# Substitutions in a nanobody against a bacterial deaminase

The target is a bacterial deaminase, possibly a single domain of it.

Target sequence: MTKKDKTYFNAARAVSEMSDFEKHHIGCVVVYGHRIISSGCNIMKTHPLQKELNKERFDGDTNHFLHAETSALLPLINRKDINWKDVQVYIYREWKDGTKAISKPCPGCRKLIKSLGIKKINYTTDNGYIQETFD

Starting nanobody, numbered sequentially along the chain: QVQLVESGGGLVQAGGSLRLSCAASGIEDIDFLMAWYRQDPGKQRALVARIMNFMMTGYDDSVKGRFTISRDNAKNTVHLQMNSLKPEDTAVYYCNAFDLETFEKYWGQGTQVTVSS

Backbone model:
């Protein structure tokens, strides 16, 4: 993990503290041109895009509360000046005791990320982090 | 350099409304956590409301349902709509910007809000 990766995960952690969920706080930052251009956290607020993306889920969850990834990407989805293959997403989750938790994007958020053309995502695990590259 | 300029404070009767504005400069194309704090005499500044982007807001319990924070990215302006004001809302209100990359905080000079009964 590079120094820049640590900076972006630290930013995502700070964003996660804005979450209004009781049990898990997830933060997401969107990086382009070595700068954070958008951020978001999981929030207890419904949105039509999240409802559409949730059709990729099979767990019977009918909640359409915004996920961190959707919250962070929503302000950007209609931008025409972004070269999406150069965008990276950083997702941070921690347990109540401050230890890192798994923040792998759900199938719906993964579909959104791929549909925009984003090639790299970075997320936390229980013991570290993972970078995925999409082909 | 980051600069924050507050406006919109003043004297208002209980039950009235005020709209605070914070004009931000030096933050173009960088996402900052923006917030309003208040300071009572002899106390530390306390968070009133914060906003990360258009959809993520947080409020102190004492102002929920009465205050609304909003952000206009085109004008780099943050607003605090203060409705149903109470004498307890009397304080100096400060705009705050938090840099997610450096963790540096920037403050305006503050604007006085006075609510008479």
């Amino acid at each position: 993990m590079t120094k820049k990766d640590k900076t972006y995960f630290n930013a995502a952690r700070a964003v996660s503290e804005m979450s209004d969920f009781e049990k898990h706080h997830i933060g997401c930052v969107v990086v382009y041109g070595h700068r954070i251009i958008s951020s978001g956290c999981n929030i207890m607020k419904t949105h039509p895009l999240q409802k559409e993306l949730n059709k990729e889920r099979f767990d019977g969850d009918t909640n359409h509360f915004l996920h961190a990834e959707t919250s962070a990407l929503l302000p950007l989805i209609n931008r025409k000046d972004i070269n999406w293959k150069d965008v990276q997403v950083y997702i941070y989750r921690e347990w109540k005791d401050g230890t890192k938790a798994i923040s792998k994007p759900c199938p719906g958020c993964r579909k959104l990320i791929k549909s925009l053309g984003i090639k790299k995502i970075n997320y936390t695990t229980d013991n570290g982090y993972i970078q995925e590259t999409f082909d | 350099q980051v600069q924050l300029v507050e406006s919109g404070g003043g004297l208002v009767q209980a039950g009235g409304s005020l709209r605070l504005s914070c004009a931000a400069s030096g933050i173009e194309d960088i996402d900052f956590l923006m917030a309003w704090y208040r300071q009572d005499p002899g106390k530390q500044r306390a968070l009133v409301a914060r906003i990360m982007n258009f959809m993520m807001t947080g409020y102190d319990d004492s102002v929920k349902g009465r205050f609304t924070i909003s952000r206009d990215n085109a004008k780099n302006t943050v607003h605090l709509q203060m409705n149903s004001l109470k004498p307890e809302d009397t304080a100096v209100y400060y705009c705050n910007a938090f840099d997610l990359e450096t963790f540096e905080k920037y403050w305006g000079q503050g604007t006085q809000v006075t609510v008479s009964s």

All structures and outcomes here were computed, and none was measured in an assay.

## Step 1

The binder took Gly58 to Lys in CDR2, plus Glu101 to Leu and Phe103 to Gln in CDR3. Gly58 had no steady contact, Glu101 lay against target Thr7 and hydrogen-bonded to Ile36, and Phe103 rested on target Asn10. Provided all three were present, the binder's hold was predicted to tighten greatly, and this became the reference.

Lys58 lay against target Met18 and hydrogen-bonded to the backbone of Glu17 and Ser19. Leu101 touched target Thr7, Tyr8 and Ile36, while Gln103 stayed on Asn10. An amine near a helix end and a leucine on a largely nonpolar patch both make chemical sense, but neither was tested alone.

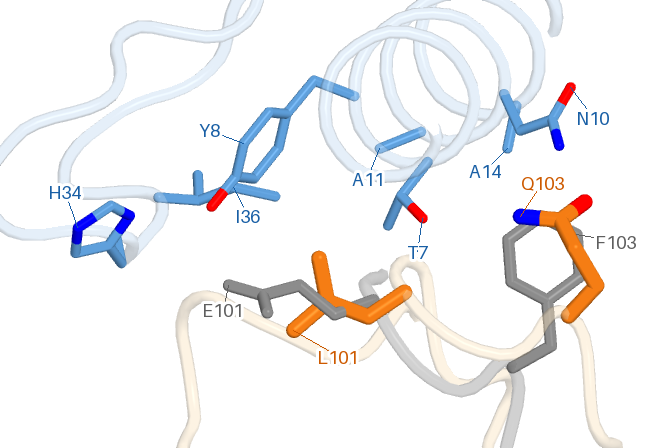
Glu101 to Leu and Phe103 to Gln near target Thr7, Tyr8, Asn10 and Ile36, with old side chains gray, new ones orange and the target blue. These views use one predicted model apiece and draw its polar contacts as dashes; the discussion ignores those that don't recur across predictions.

## Step 2

Next came Glu28 to Trp in CDR1, Lys58 to Val and Leu100 to Ser. Glu28 had formed a salt bridge with target Arg35, Lys58 had held the Glu17–Ser19 stretch, and Leu100 had covered Ala11 and Val15. The variant's predicted engagement faded sharply.

No reliable pose emerged, perhaps because three separate anchors went at once.

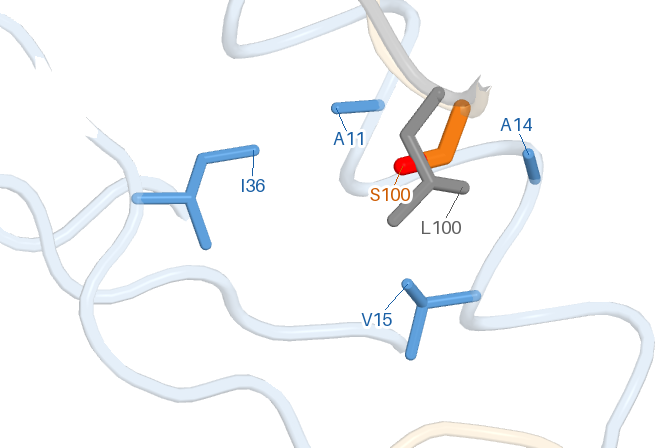
Leu100 to Ser, overlaid on the earlier pose, near target Ala11 and Val15.

## Step 3

Phe54 to Asn replaced a CDR2 residue with no steady target contact. The prediction, in summary, was an improvement, and the variant became the reference.

Asn54 hydrogen-bonded to the backbone of target Ser39, and binder Met52 settled against Val15, Met18 and Ser39. A small polar group probably suited this strand better than an idle ring.

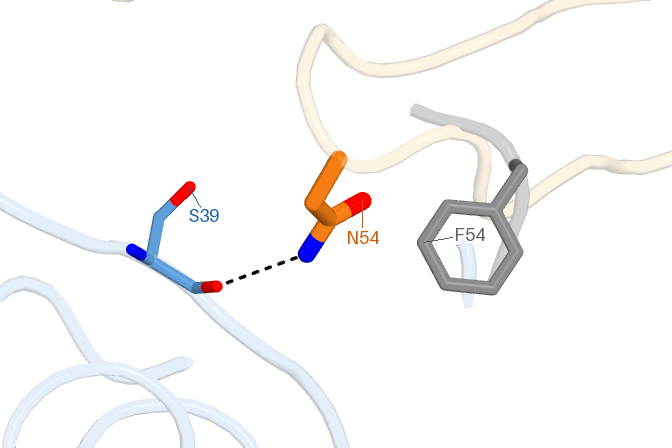
Phe54 to Asn beside target Ser39, with the old binder overlaid on the new pose.

## Step 4

Glu28 to Ile was paired with Met56 to Ile. In this reference Glu28 had no steady partner, while Met56 touched target Cys41 and Ile43. As a result of the pair, predicted affinity was lost.

Ile56 kept both contacts and Ile28 found none. Binder Ile30 slipped off target Ile36, and Leu101 off Thr7, though neither substitution could be singled out.

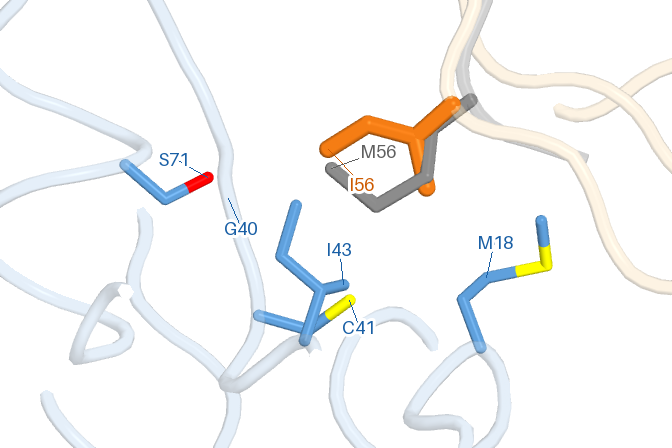
Met56 to Ile near target Met18, Cys41 and Ile43.

## Step 5

Glu28 to Ile was tried with Phe32 to Tyr, at CDR1 positions that both lacked steady contacts. What was modeled here appeared to impair binding.

Neither new side chain engaged the target, and binder Ile30 merely added a contact with target Ser38. The contacts did not explain the loss.

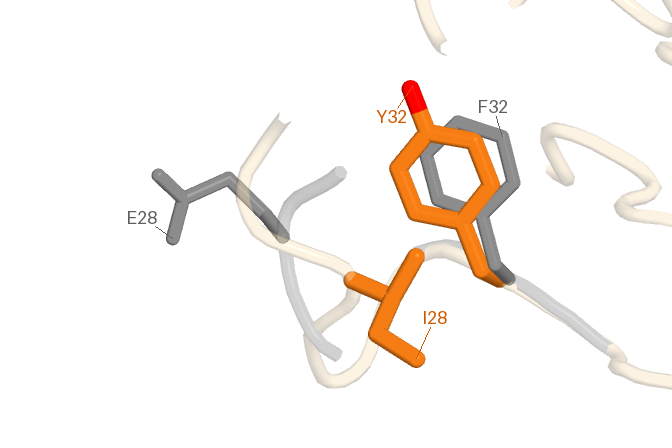
Glu28 to Ile and Phe32 to Tyr, with no target residue close enough to draw.

## Step 6

Met56 to Ile returned, with Lys105 to Asn in CDR3. Met56 had touched target Cys41 and Ile43, whereas Lys105 had no steady partner. In this variant the predicted interaction was strengthened, and both substitutions entered the reference.

Ile56 added target Met18 to those contacts, while Asn105 made none. A branched hydrophobe plausibly fitted well there, but it had not helped in step 4, and removing the lysine's charge may also have mattered.

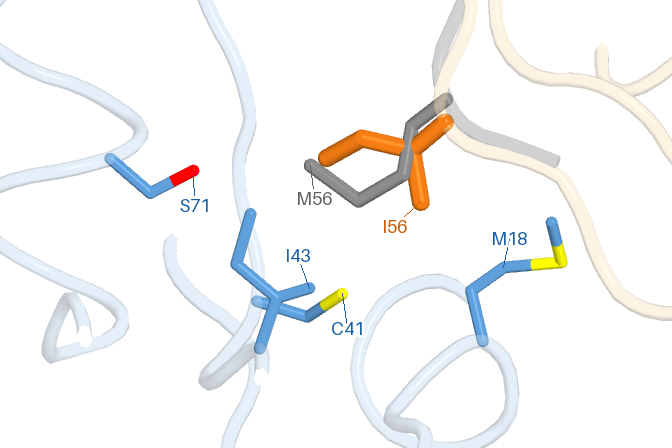
Met56 to Ile among target Met18, Cys41 and Ile43.

## Step 7

In CDR2, Met52 to Phe came with Thr57 to Met. Met52 had nestled against target Val15, Met18 and Ser39, while Thr57 only grazed Met18. With both present, the binder's hold was predicted to loosen greatly.

The complex could not be modeled with confidence. A rigid ring may not fit where methionine bent between helix and strand, although Met57 could share the blame.

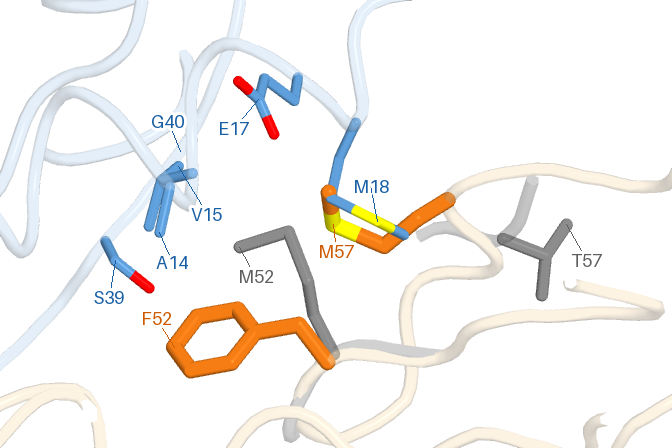
Met52 to Phe and Thr57 to Met, overlaid on the earlier pose, near target Val15, Met18 and Ser39.

## Step 8

Phe32 to Tyr was combined with Gln103 to Leu. Phe32 had no steady contact, and Gln103 had rested on target Asn10. This variant's modeled engagement fell steeply.

Tyr32 found no partner and Leu103 scarcely reached Asn10. Binder Leu33 and Leu100 also lost target Ala14 and Ala11, respectively, suggesting a poorer seat along the helix.

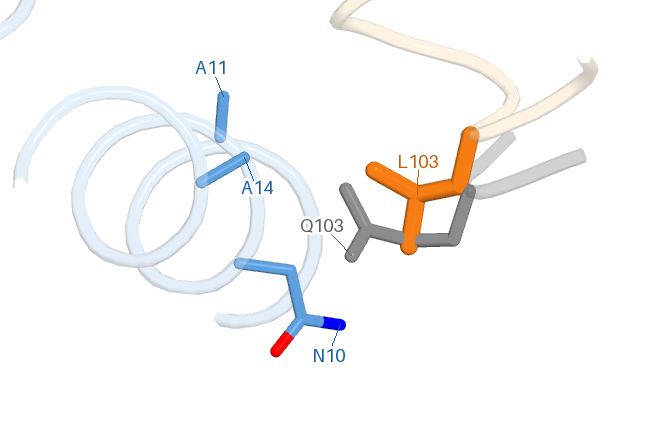
Gln103 to Leu beside target Asn10, Ala11 and Ala14.

## Step 9

Leu100 to Thr altered the CDR3 residue covering target Ala11 and Val15. In summary, the prediction was a large setback.

Thr100 touched target Ala11 and Ala14 but no longer Val15, and binder Leu33 and Phe98 both left Ala14. This nonpolar helix face probably needed leucine's reach and had little to offer a hydroxyl.

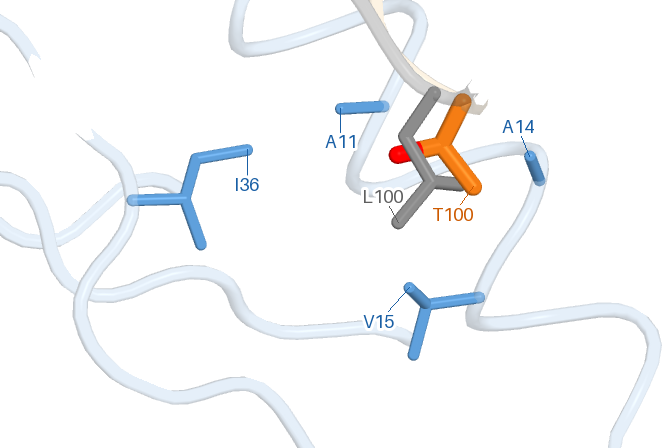
Leu100 to Thr against target Ala11, Ala14 and Val15.

## Step 10

Arg50 to Tyr changed a CDR2 residue lying against target Met18. As a result, much of the predicted affinity was lost.

No dependable pose remained to inspect. Arginine's flexible stem may have suited Met18, and its charge nearby target Glu17, in ways tyrosine could not match.

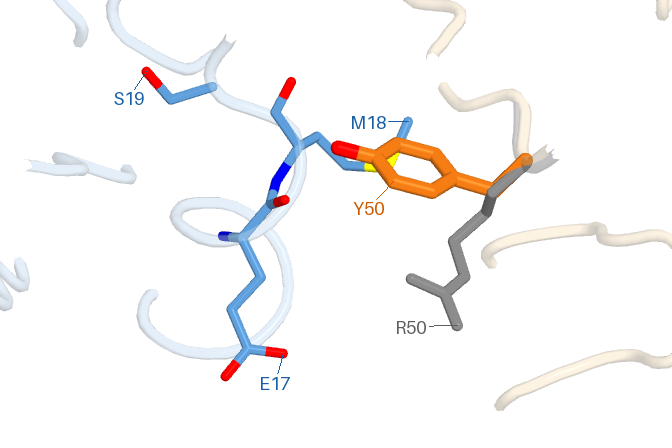
Arg50 to Tyr, overlaid on the earlier pose, near target Glu17, Met18 and Ser19.

## Step 11

The substitutions were Glu28 to Arg, Ile30 to Gln and Met52 to Leu. In the reference, Glu28 paired with target Arg35, Ile30 touched Ile36 and Ile37, and Met52 touched Val15, Met18 and Ser39. As modeled, the combination appeared to leave binding about the same, and the reference stood.

Arg28 lay against target Arg35 despite their like charges and hydrogen-bonded to the Ile36 backbone. Gln30 kept both isoleucine contacts, and Leu52 kept Val15 and Ser39, although binder Asn54 lost its hydrogen bond. Gains and losses may have cancelled; the salt bridge was evidently dispensable in this combination.

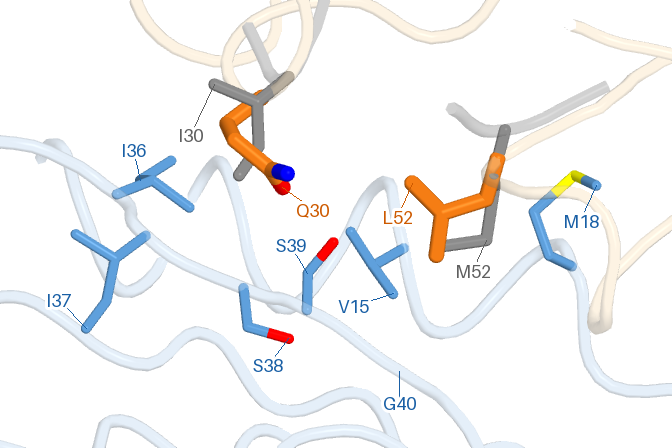
Met52 to Leu and Ile30 to Gln near target Val15, Ile36, Ile37 and Ser39.

## Step 12

Arg50 to Glu accompanied Asn54 to Gly. Arg50 had touched target Met18, and Asn54 had bonded to the Ser39 backbone. In this variant the predicted interaction was greatly weakened.

Glu50 still touched Met18, but Gly54 made no steady contact, and binder Lys58 lost its bond to target Ser19. Placing an acid near target Glu17 may have added to the cost.

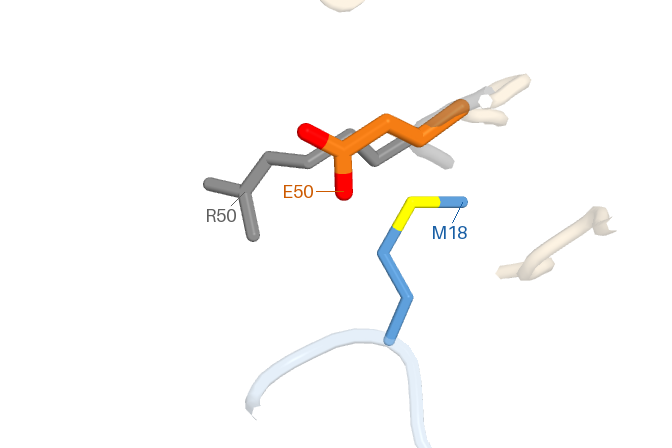
Arg50 to Glu beside target Met18.

## Step 13

This step combined Glu28 to Asn, Ile51 to Val and Leu101 to Gly. Glu28 had paired with target Arg35, Ile51 had brushed Met18, and Leu101 had covered Thr7, Tyr8 and Ile36. Given all three, the binder's hold was expected to loosen.

Val51 still brushed Met18, but Asn28 hardly reached Arg35 and Gly101 only skimmed Thr7 and Ile36. The lost leucine packing and charge pairing were both plausible causes.

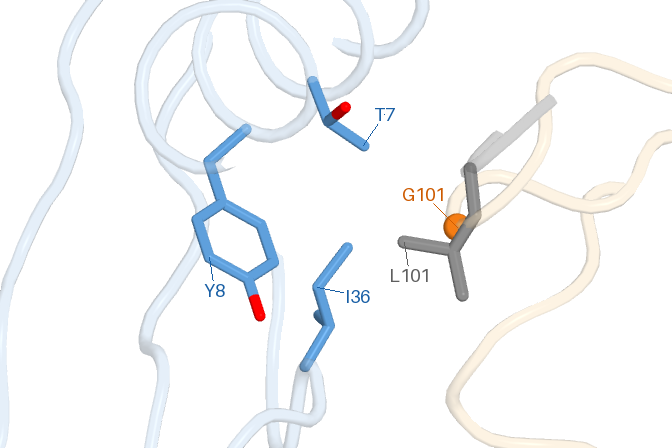
Leu101 to Gly near target Thr7, Tyr8 and Ile36.

## Step 14

Ile51 to Ser came with Gln103 to Ser, replacing residues that grazed target Met18 and rested on Asn10, respectively. The variant's predicted engagement dropped sharply.

Ser51 still grazed Met18, but Ser103 apparently fell short of Asn10. Binder Asn54 and Lys58 lost their bonds to target Ser39 and Ser19. Position 51 usually faces a nanobody's core, so serine there may have unsettled CDR2.

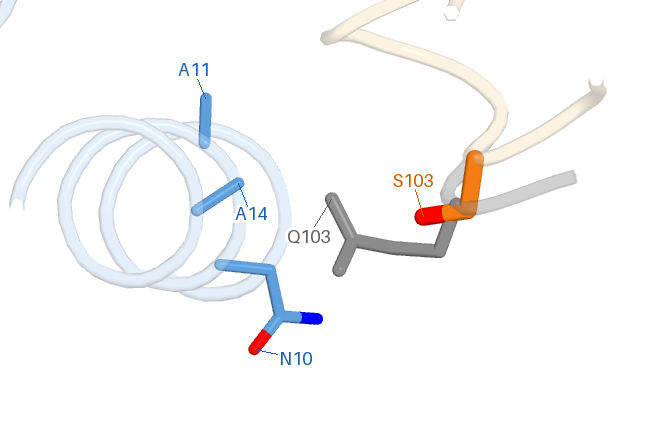
Gln103 to Ser near target Asn10.

## Step 15

Glu28 to Ile was now tested alone, at a position salt-bridged to target Arg35. The computed verdict was a setback.

Ile28 made no steady contact, while binder Leu33 left target Ala14 and Leu101 left Thr7. Isoleucine may also have caused the losses in steps 4 and 5. Since that reference lacked a steady salt bridge, a general preference for a long, charged residue seemed likelier than dependence on one bond.

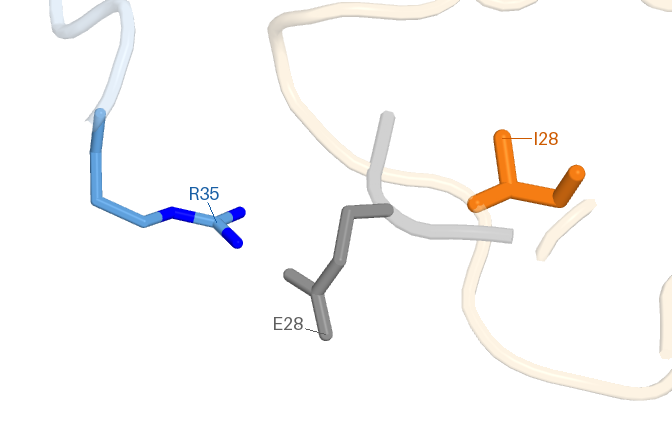
Glu28 to Ile near target Arg35.

## Step 16

Leu33 to Phe in CDR1 was paired with Met52 to Asn. Leu33 had touched target Ala14, and Met52 had touched Val15, Met18 and Ser39. With these substitutions, predicted affinity declined.

Phe33 spread over target Ala14, Val15 and Met18, while Asn52 traded its packing for a hydrogen bond to Ser39. Binder Leu100 lost target Ala11. The larger ring may have displaced its neighbors, or failed to replace the methionine's packing.

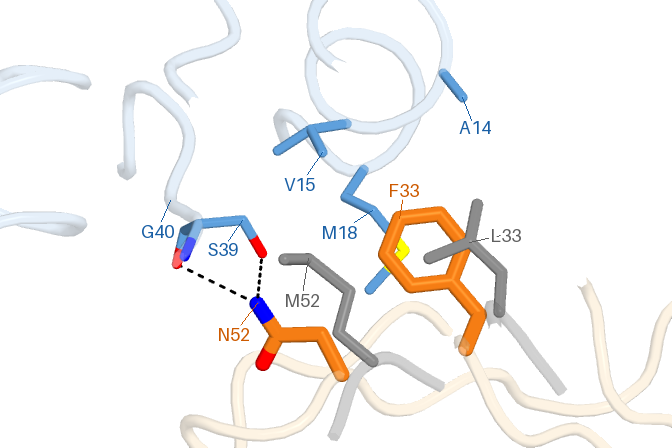
Met52 to Asn and Leu33 to Phe near target Ala14, Val15, Met18 and Ser39.

## Step 17

Met52 to Thr and Asn54 to Thr altered the residues that, respectively, touched target Val15, Met18 and Ser39 and bonded to the Ser39 backbone. The modeled pair appeared to impair binding.

Thr54 preserved that bond and added contacts with target Ser38 and Pro75, but Thr52 retained only Met18. The shorter side chain at 52 was the likelier cause, though it was not isolated.

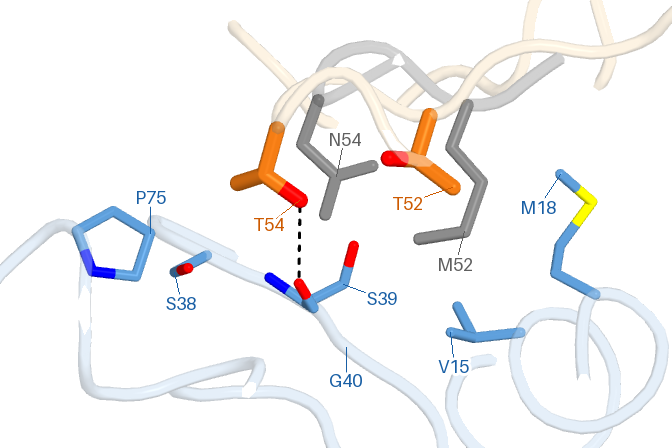
Met52 to Thr and Asn54 to Thr near target Met18, Ser38, Ser39 and Pro75.

## Step 18

The binder took Ile30 to Tyr, Leu100 to Phe and Gln103 to Arg. Ile30 had touched target Ile36 and Ile37, Leu100 had covered Ala11 and Val15, and Gln103 had met Asn10. In this variant the modeled interaction was severely weakened.

Tyr30 shifted to target Arg35, Phe100 added Ala14, and Arg103 bonded to the Asn10 backbone. However, binder Asn54 and Lys58 lost their bonds to target Ser39 and Glu17. The added bulk may have levered CDR2 out of position.

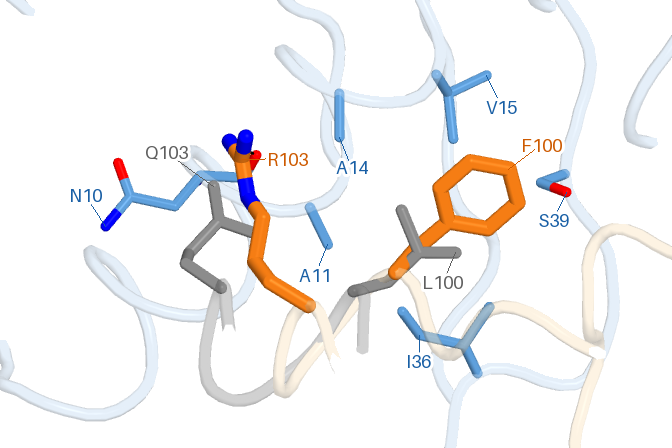
Leu100 to Phe and Gln103 to Arg along target Asn10, Ala11, Ala14 and Val15.

## What this target wants from a binder

The best design came from step 6 and was predicted to bind far better than the start, with a confidently modeled interface. It carried Phe54 to Asn, Met56 to Ile, Gly58 to Lys, Glu101 to Leu, Phe103 to Gln and Lys105 to Asn.

Final sequence: QVQLVESGGGLVQAGGSLRLSCAASGIEDIDFLMAWYRQDPGKQRALVARIMNNMITKYDDSVKGRFTISRDNAKNTVHLQMNSLKPEDTAVYYCNAFDLLTQENYWGQGTQVTVSS

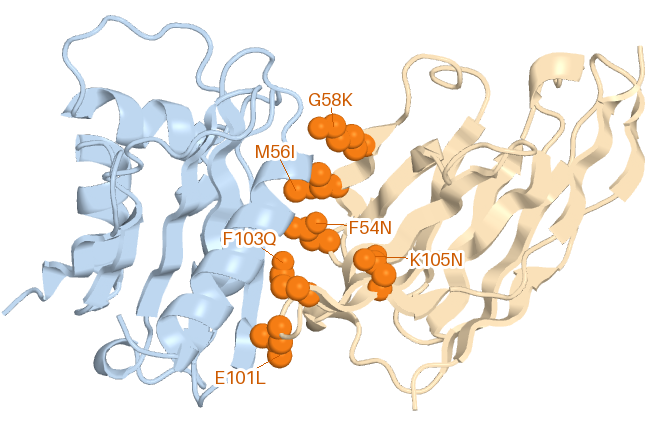
The final complex, with the target pale blue, the binder pale orange and side chains that differ from the start as orange spheres.

The predictions favored medium-sized hydrophobes along the target's helix and adjoining strand. Binder Leu100 covered Ala11 and Val15, Leu101 covered Thr7, Tyr8 and Ile36, and Leu33 and Phe98 met Ala14. Binder Met52 and Ile56 flanked target Met18, with Ile56 reaching Cys41 and Ile43, while Ile30 lay on Ile36 and Ile37.

Around that core they favored polar residues: binder Asn54 at the target's Ser39 backbone, Arg50 and Lys58 around Glu17–Ser19, Gln103 at Asn10, and a long, charged residue at 28 beside Arg35.

The clearest things to avoid, each tested alone, were Thr100, Tyr50 and Ile28 in the binder. Combined substitutions also argued, less firmly, against small polar residues or an aromatic ring at 52, glycine at 101, and added bulk facing the helix.